# Side-chain replacements in a nanobody against CsrA

The nanobody covers a surface of the carbon storage regulator CsrA, an RNA-binding protein of Gammaproteobacteria, where β-strands meet a long loop near the C-terminus. Whether each change strengthens or weakens binding is a computed prediction, as are the structures, and none of it is checked by measurement.

Target sequence: MGLIISRRIGEEFVLFPAPGLDPTDLAEQLAEGITIRINNAIPGKAWIDIDAPRDINILRTELLTREPS

Starting nanobody: EVQLVESGGGLVQAGGSLRLSCAASGRTSSIVAMGWFRQAPGKERTFVARILIVNGNTYYADSVKGRFTISRDNAKNTVYLQMNSLKPEDTAIYYCAALLVVRYDEFKTYWGQGTQVTVSS

This is the structural model for those sequences.
Amino acid sequence: MGLIISRRIGEEFVLFPAPGLDPTDLAEQLAEGITIRINNAIPGKAWIDIDAPRDINILRTELLTREPS
Amino acid sequence: EVQLVESGGGLVQAGGSLRLSCAASGRTSSIVAMGWFRQAPGKERTFVARILIVNGNTYYADSVKGRFTISRDNAKNTVYLQMNSLKPEDTAIYYCAALLVVRYDEFKTYWGQGTQVTVSS
């Protein structure tokens, strides 16, 4: 069981390696695979379980599209 | 721990163009996205454009689509905002922003000091 997020139509997430991660370590972690499961969906929205290796970061791409208070 | 320095602002006639630059320094390896916001007098700071460093994908506010283009120099931690077909309503202080990954799904935003853009009619 990994990180569970919800996404609406048009929303994205990006998986990327931790900054500075050794390429050999990255290849070893990716060899285990990344499992992405749709846990539930309704029209226009889905709940997604992202089970990624420990040094793979998950960015919801709207984070830099809103003014922080 | 990053510093962002904007440049390229100024006074321009409506219909004209400007190119803004934002140079990042410091702990730049953790930067995952960069973008531009703007703040008109008496108004809240609003989103303009951003580019994801990890894959180059861009996203624009509706008010600037087709007129503004965000880009980056892959060899440098510098992003640009090409602003064409400028209108008086584009007058604002333009702020560079950088999103840095702290860990896993935790991120922090850093801001520049801003550069003034004034579009005269």

Numbering is sequential along each chain and follows no antibody scheme. At the start, the binder's CDR3 lies across target Phe16 and the strand from Asn57 to Leu59, while CDR2 and the framework meet the loop from Thr61 to Pro68. Each design is made from and compared with the template, the best design so far. All replacements are in the binder.

## CDR3 and the target's strands

The first design combines Val54 to Leu in CDR2 with Phe107 to Val in CDR3, and predicted affinity decreases. Both original residues touch target Phe16, and Phe107 also reaches Ile58, Leu59 and Leu63. The altered binder cannot be placed reliably on the target, so its contacts offer no explanation, and neither replacement can be singled out.

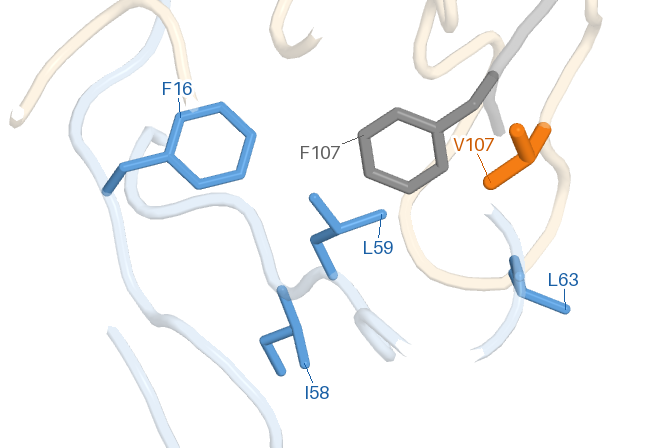
Phe107 to Val near Phe16, Ile58, Leu59 and Leu63, with the old side chain in gray, the new one in orange and target residues in blue. Dashes in these pictures mark polar contacts in a single prediction; a bond that most other predictions lack is treated as absent in the text.

Predicted affinity decreases with Val101 to Thr and Phe107 to Trp, both in CDR3. Val101 lies against target Phe16, Pro19 and Asn57, whereas the similarly sized but polar threonine keeps only Pro19. Tryptophan retains Phe16, Leu59 and Leu63 but loses Ile58, and binder Tyr104 gives up a backbone hydrogen bond to Asn57. Either the hydroxyl or the larger ring could disturb this mostly nonpolar patch.

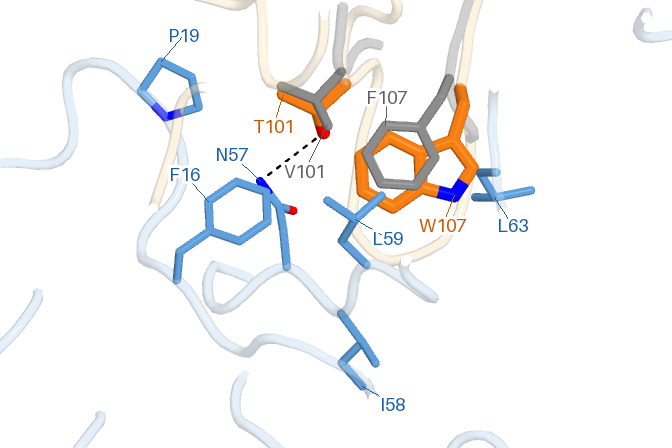
Val101 to Thr and Phe107 to Trp, with target Phe16, Pro19, Asn57 to Leu59, and Leu63.

Tyr104 to Glu, in CDR3, leaves predicted affinity essentially unchanged. Tyrosine rests on target Ile58 and hydrogen-bonds through its backbone to Asn57 and Ile58. Glutamate lies against Arg54 instead, while binder Asp105 takes up hydrogen bonds to Asn57 and Ile58. This handover may explain why the ring is dispensable.

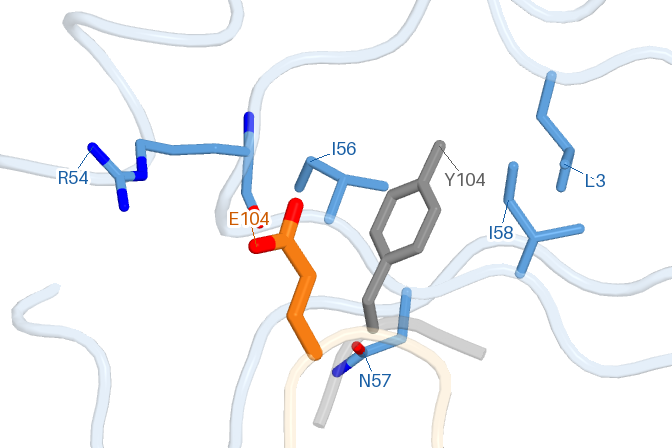
Tyr104 to Glu beside target Leu3, Arg54 and Ile56 to Ile58.

With Val101 to Leu, predicted affinity increases, and this design becomes the template. Leucine meets the same target residues, Phe16, Pro19 and Asn57, and its additional carbon plausibly fills the space between them better. Nearby, binder Asp105 gains a salt bridge to target Arg60, although Tyr104 trades its hydrogen bond to Asn57 for a packing contact and Phe107 loses touch with Phe16.

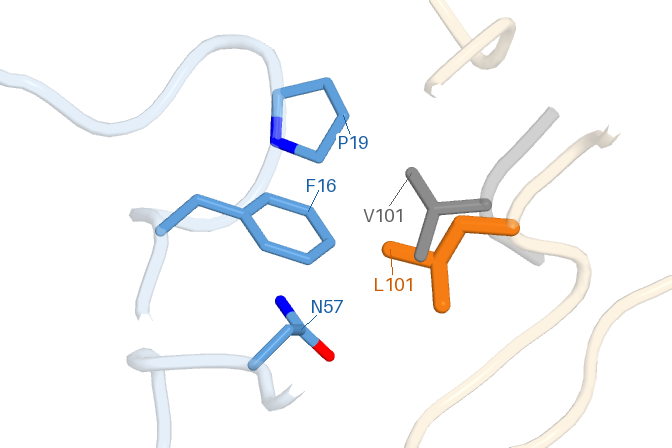
Val101 to Leu among target Phe16, Pro19 and Asn57.

Tyr104 to Lys together with Asp105 to Asn increases predicted affinity, and both are carried forward. Tyrosine had rested against target Asn57; lysine lies along Arg54 and hydrogen-bonds to the backbone of Pro53, Arg54 and Ile56. Position 105 exchanges its Leu3 contact and Arg60 salt bridge for hydrogen bonds to Asn57 and the Ile58 backbone, and binder Phe107 regains Phe16. Both new side chains are hydrogen-bond donors, which suits exposed backbone carbonyls, but their contributions cannot be separated.

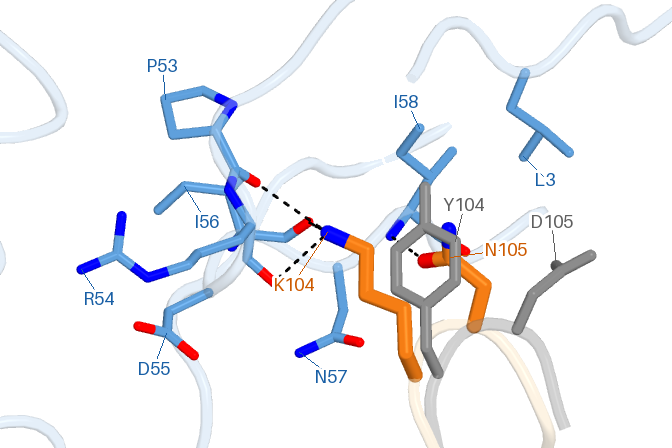
Tyr104 to Lys and Asp105 to Asn, with target Leu3 and Pro53 to Ile58.

## Contacts around Leu59, Leu63 and Leu64

In CDR2, Arg50 to Gly with Tyr59 to Phe decreases predicted affinity. In this template the arginine only grazes target Glu12, Thr61, Leu64 and Thr65, and glycine makes no lasting contact. The ring at position 59 shifts from Thr65 to Glu12, Thr61 and Leu64, while binder Phe37 loses Leu64 and Leu52 loses Thr61. Removing a long side chain may leave a gap that its neighbors fill imperfectly, though the lost hydroxyl could also matter.

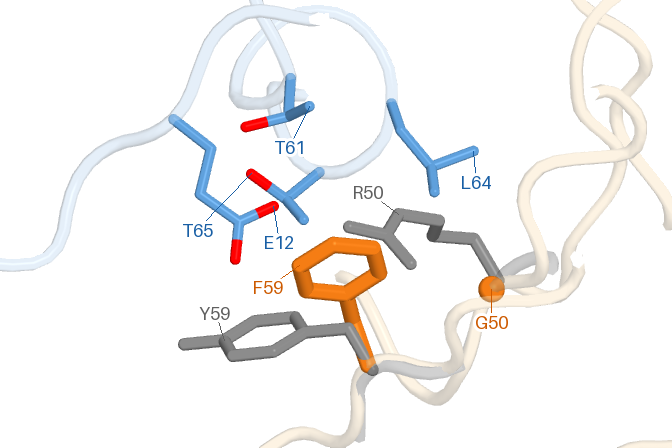
Arg50 to Gly and Tyr59 to Phe near target Glu12, Thr61, Leu64 and Thr65.

Phe107 to Val, now made alone, decreases predicted affinity. The phenyl ring spans target Phe16, Ile58, Leu59 and Leu63, whereas valine only just reaches the two leucines. Being nonpolar is apparently not enough here: the side chain must also be large enough to bridge the patch.

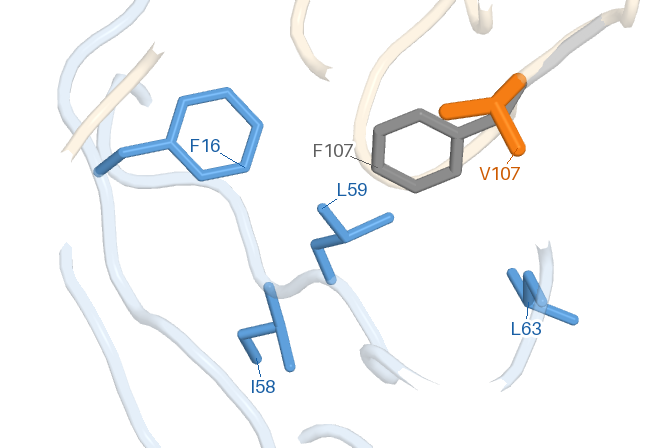
Phe107 to Val facing target Phe16, Ile58, Leu59 and Leu63.

Predicted affinity stays about level with Ser29 to Asn in CDR1 and Leu99 to Phe in CDR3. Position 29 only brushes target Pro19 in either form. Leu99 touches Leu63 and Leu64, while phenylalanine keeps only Leu64. Binder Ala33 and Arg50 replace Phe37 and Phe47 against Leu64, Arg50 forms a salt bridge with Glu12, and Phe107 loses Leu63. These gains and losses may roughly cancel.

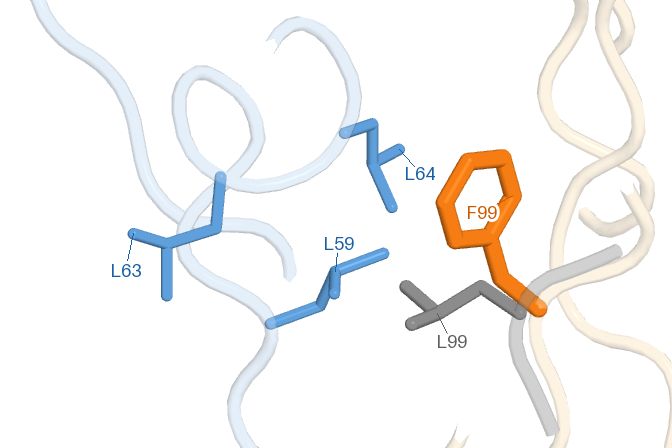
Leu99 to Phe beside target Leu59, Leu63 and Leu64.

The pairing of Val32 to Ser in CDR1 with Asn105 to Phe in CDR3 decreases predicted affinity. Valine sits against target Phe16, but serine makes only glancing contact with Phe16 and Leu59. Phe105 spreads over Met1, Leu3, Asn57 and Ile58 and keeps the backbone hydrogen bond to Asn57, yet its ring cannot supply asparagine's bond to the Ile58 backbone. Binder Leu101 also loses Pro19. The added packing seems not to repay these losses, whichever replacement is responsible.

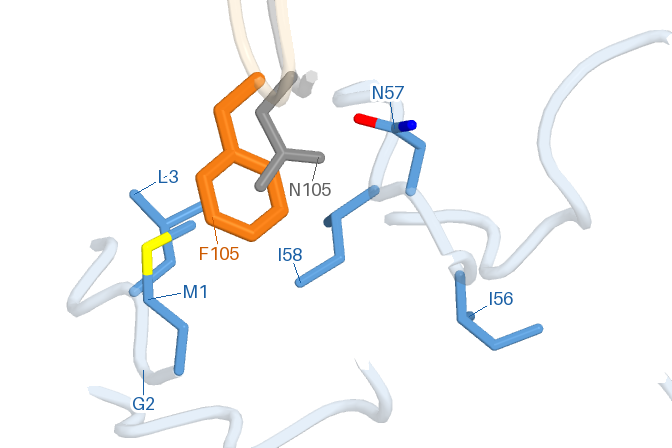
Asn105 to Phe, with target Met1 to Leu3 and Ile56 to Ile58.

## The loops facing Pro19, Arg54 and Pro68

Ser29 to His makes no appreciable difference to predicted affinity. Like serine, histidine only skims target Pro19, which suggests that this CDR1 position is too peripheral for a larger side chain to help.

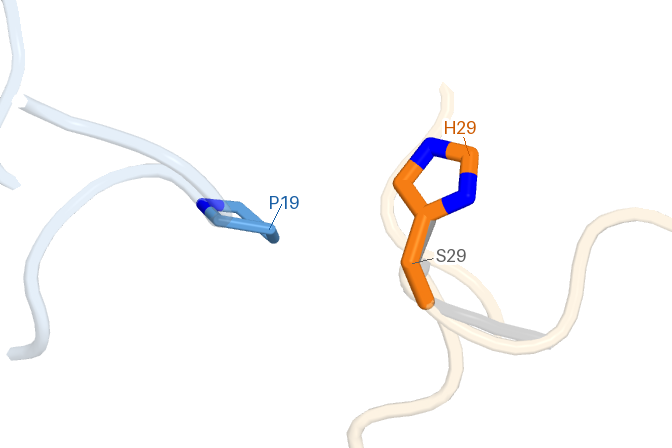
Ser29 to His near target Pro19.

With Val54 to Pro and Lys104 to Arg, predicted affinity is much the same. Proline preserves valine's contact with target Phe16. Arginine, like lysine, lies along target Arg54 and donates hydrogen bonds to the backbone, now at Ala52, Pro53 and Arg54 rather than Pro53, Arg54 and Ile56. Each replacement appears to preserve the role of the residue it succeeds.

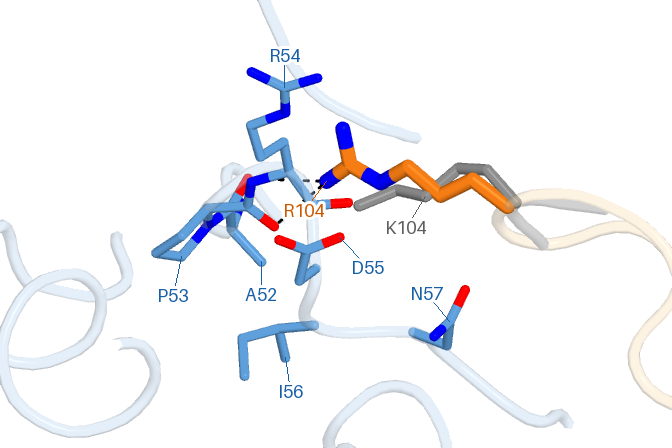
Lys104 to Arg beside target Ala52 to Asn57.

Predicted affinity also holds steady for Thr109 to Ile, in CDR3. Threonine scarcely reaches target Leu64, while isoleucine settles against both Leu64 and Pro68. The contacts do not explain why this added nonpolar packing brings no gain.

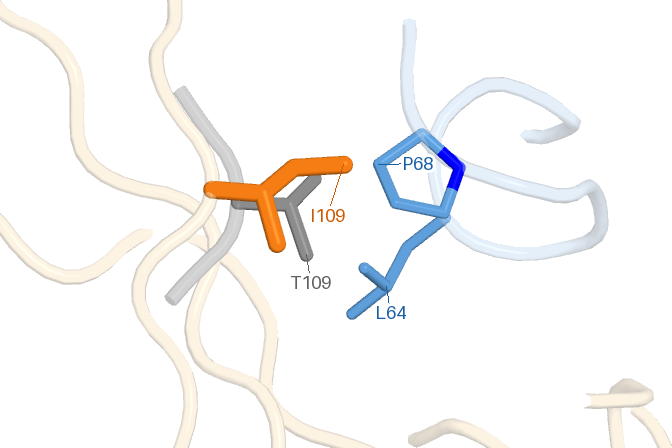
Thr109 to Ile with target Leu64 and Pro68.

## The C-terminal loop and the Phe16 patch

Ser29 to Leu with Leu99 to Thr increases predicted affinity, and the design becomes the template. Leu29 remains at the fringe of target Pro19. The smaller Thr99 keeps Leu63 and releases Leu64, while binder Arg50 now lies against Leu64 and Thr65 and hydrogen-bonds to the Leu63 backbone. Phe107 loses Leu63. A shorter residue at position 99 may let the target loop settle toward Arg50, although neither replacement is tested alone.

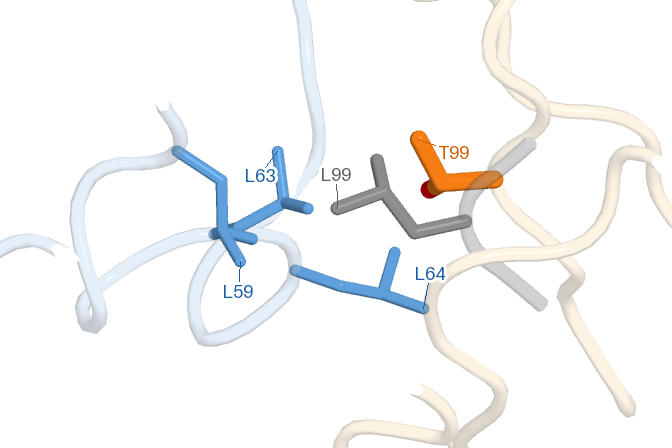
Leu99 to Thr beside target Leu59, Leu63 and Leu64.

Predicted affinity decreases when Thr99 to Gln accompanies Leu101 to Val. Glutamine contacts target Leu64 instead of Leu63, and valine keeps Phe16 but exchanges Asn57 for Pro19. In the binder framework, Arg45 loses its salt bridge to Glu67 and Phe47 loses Leu64. The result agrees with the earlier preference for leucine over valine at position 101, though glutamine may share the cost.

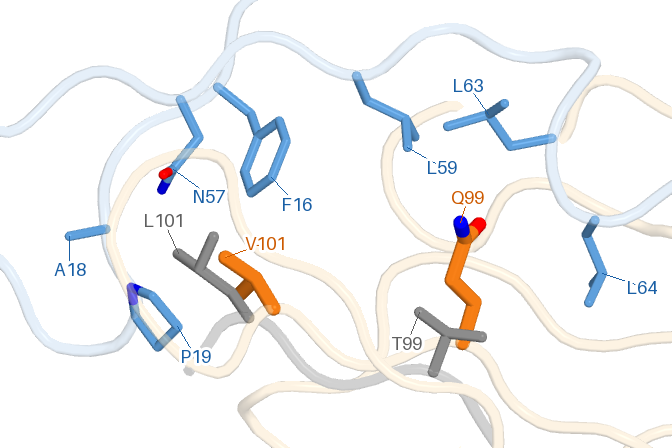
Thr99 to Gln and Leu101 to Val, with target Phe16, Pro19, Asn57, Leu63 and Leu64.

Leu101 to Asn with Thr109 to Leu decreases predicted affinity sharply. Leu101 lies against target Phe16 and Asn57; asparagine touches Phe16 and Pro19 and hydrogen-bonds to Asn57. Position 109 meets Pro68 before and after. Binder Phe37 and Phe47 lose Leu64, and Arg50 trades its bond to the Thr61 backbone for a salt bridge with Glu12. Since isoleucine was tolerated at position 109 in an earlier template, the likelier cause is a polar amide pressed against Phe16.

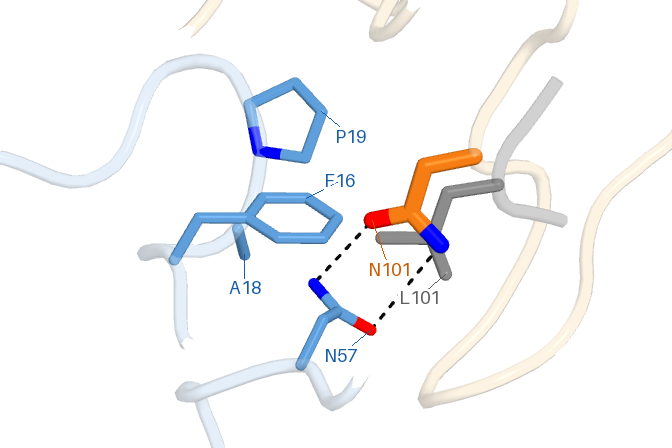
Leu101 to Asn among target Phe16, Ala18, Pro19 and Asn57.

Gly35 to Pro in CDR1, combined with Leu101 to Asp, also gives a large decrease in predicted affinity. Position 35 has only marginal contact with target Leu64 in both forms. Aspartate, like asparagine, touches Phe16 and Pro19 and hydrogen-bonds to Asn57, and the same contacts with Leu64 and Thr61 disappear. Shielding a carboxylate from water beside Phe16 is probably costly, but proline could also strain the binder's backbone.

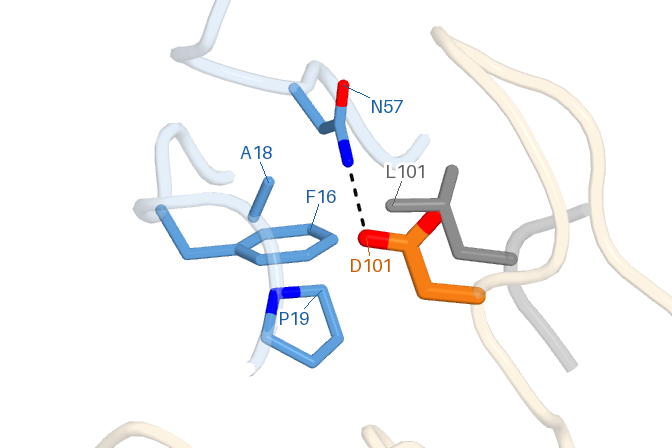
Leu101 to Asp among target Phe16, Ala18, Pro19 and Asn57.

For Arg50 to Tyr with Val54 to Thr, both in CDR2, predicted affinity decreases. Arginine hydrogen-bonds to the backbone of target Thr61 and Leu63 and lies against Leu64 and Thr65; tyrosine retains only Leu64. Threonine keeps valine's contact with Phe16 but loses Leu59. Binder Tyr59 moves from Thr65 to a hydrogen bond with Glu12, and Phe37 and Phe47 lose Leu64. The loss of arginine's grip on the loop is a plausible cause, though the more polar position 54 may contribute.

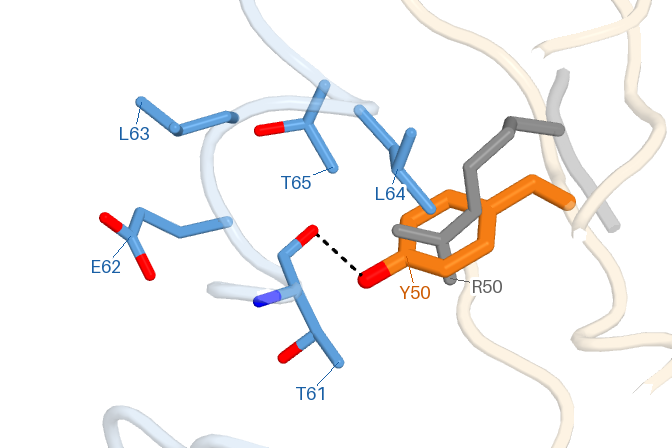
Arg50 to Tyr beside target Thr61 to Thr65.

## What CsrA asks of a binder

The best design carries Ser29 to Leu, Leu99 to Thr, Val101 to Leu, Tyr104 to Lys and Asp105 to Asn. Its predicted affinity is far higher than that of the starting nanobody, and its interface is modelled with confidence.

Final nanobody: EVQLVESGGGLVQAGGSLRLSCAASGRTLSIVAMGWFRQAPGKERTFVARILIVNGNTYYADSVKGRFTISRDNAKNTVYLQMNSLKPEDTAIYYCAATLLVRKNEFKTYWGQGTQVTVSS

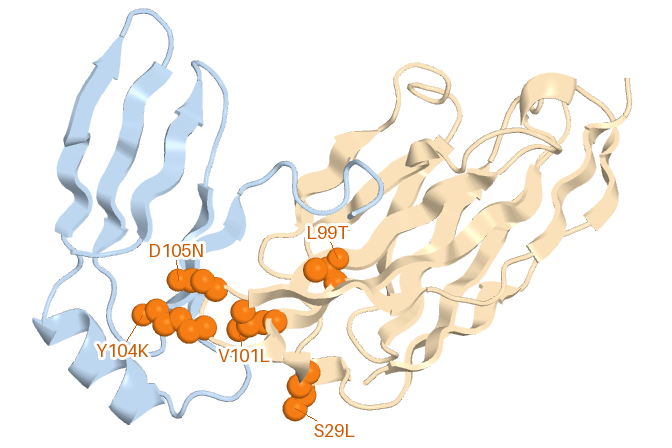
The final complex, with the target in pale blue, the binder in pale orange and side chains that differ from the start as orange spheres.

The predictions favor nonpolar cover for target Phe16 and Leu59. Single replacements support leucine at binder position 101 and phenylalanine at 107, each in preference to valine, and compact nonpolar residues at 32 and 54 complete the patch.

Along the target's backbone, they favor hydrogen-bond donors: lysine or arginine at binder position 104 for the turn from Ala52 to Arg54, asparagine at 105 for Asn57 and Ile58, and arginine at 50 for Thr61 and Leu63. A small threonine at 99 suits this arrangement, although all of these preferences rest on paired replacements. The framework residues Phe37, Arg45, Phe47 and Trp111 hold Leu64 to Pro68 in the model but are never varied. Positions 29 and 109 appear permissive.

The predictions argue against shrinking Phe107 and, less directly, against removing Arg50 or placing polar residues next to Phe16. The steepest predicted losses come in designs with asparagine or aspartate at position 101, even though each makes a new hydrogen bond to the target.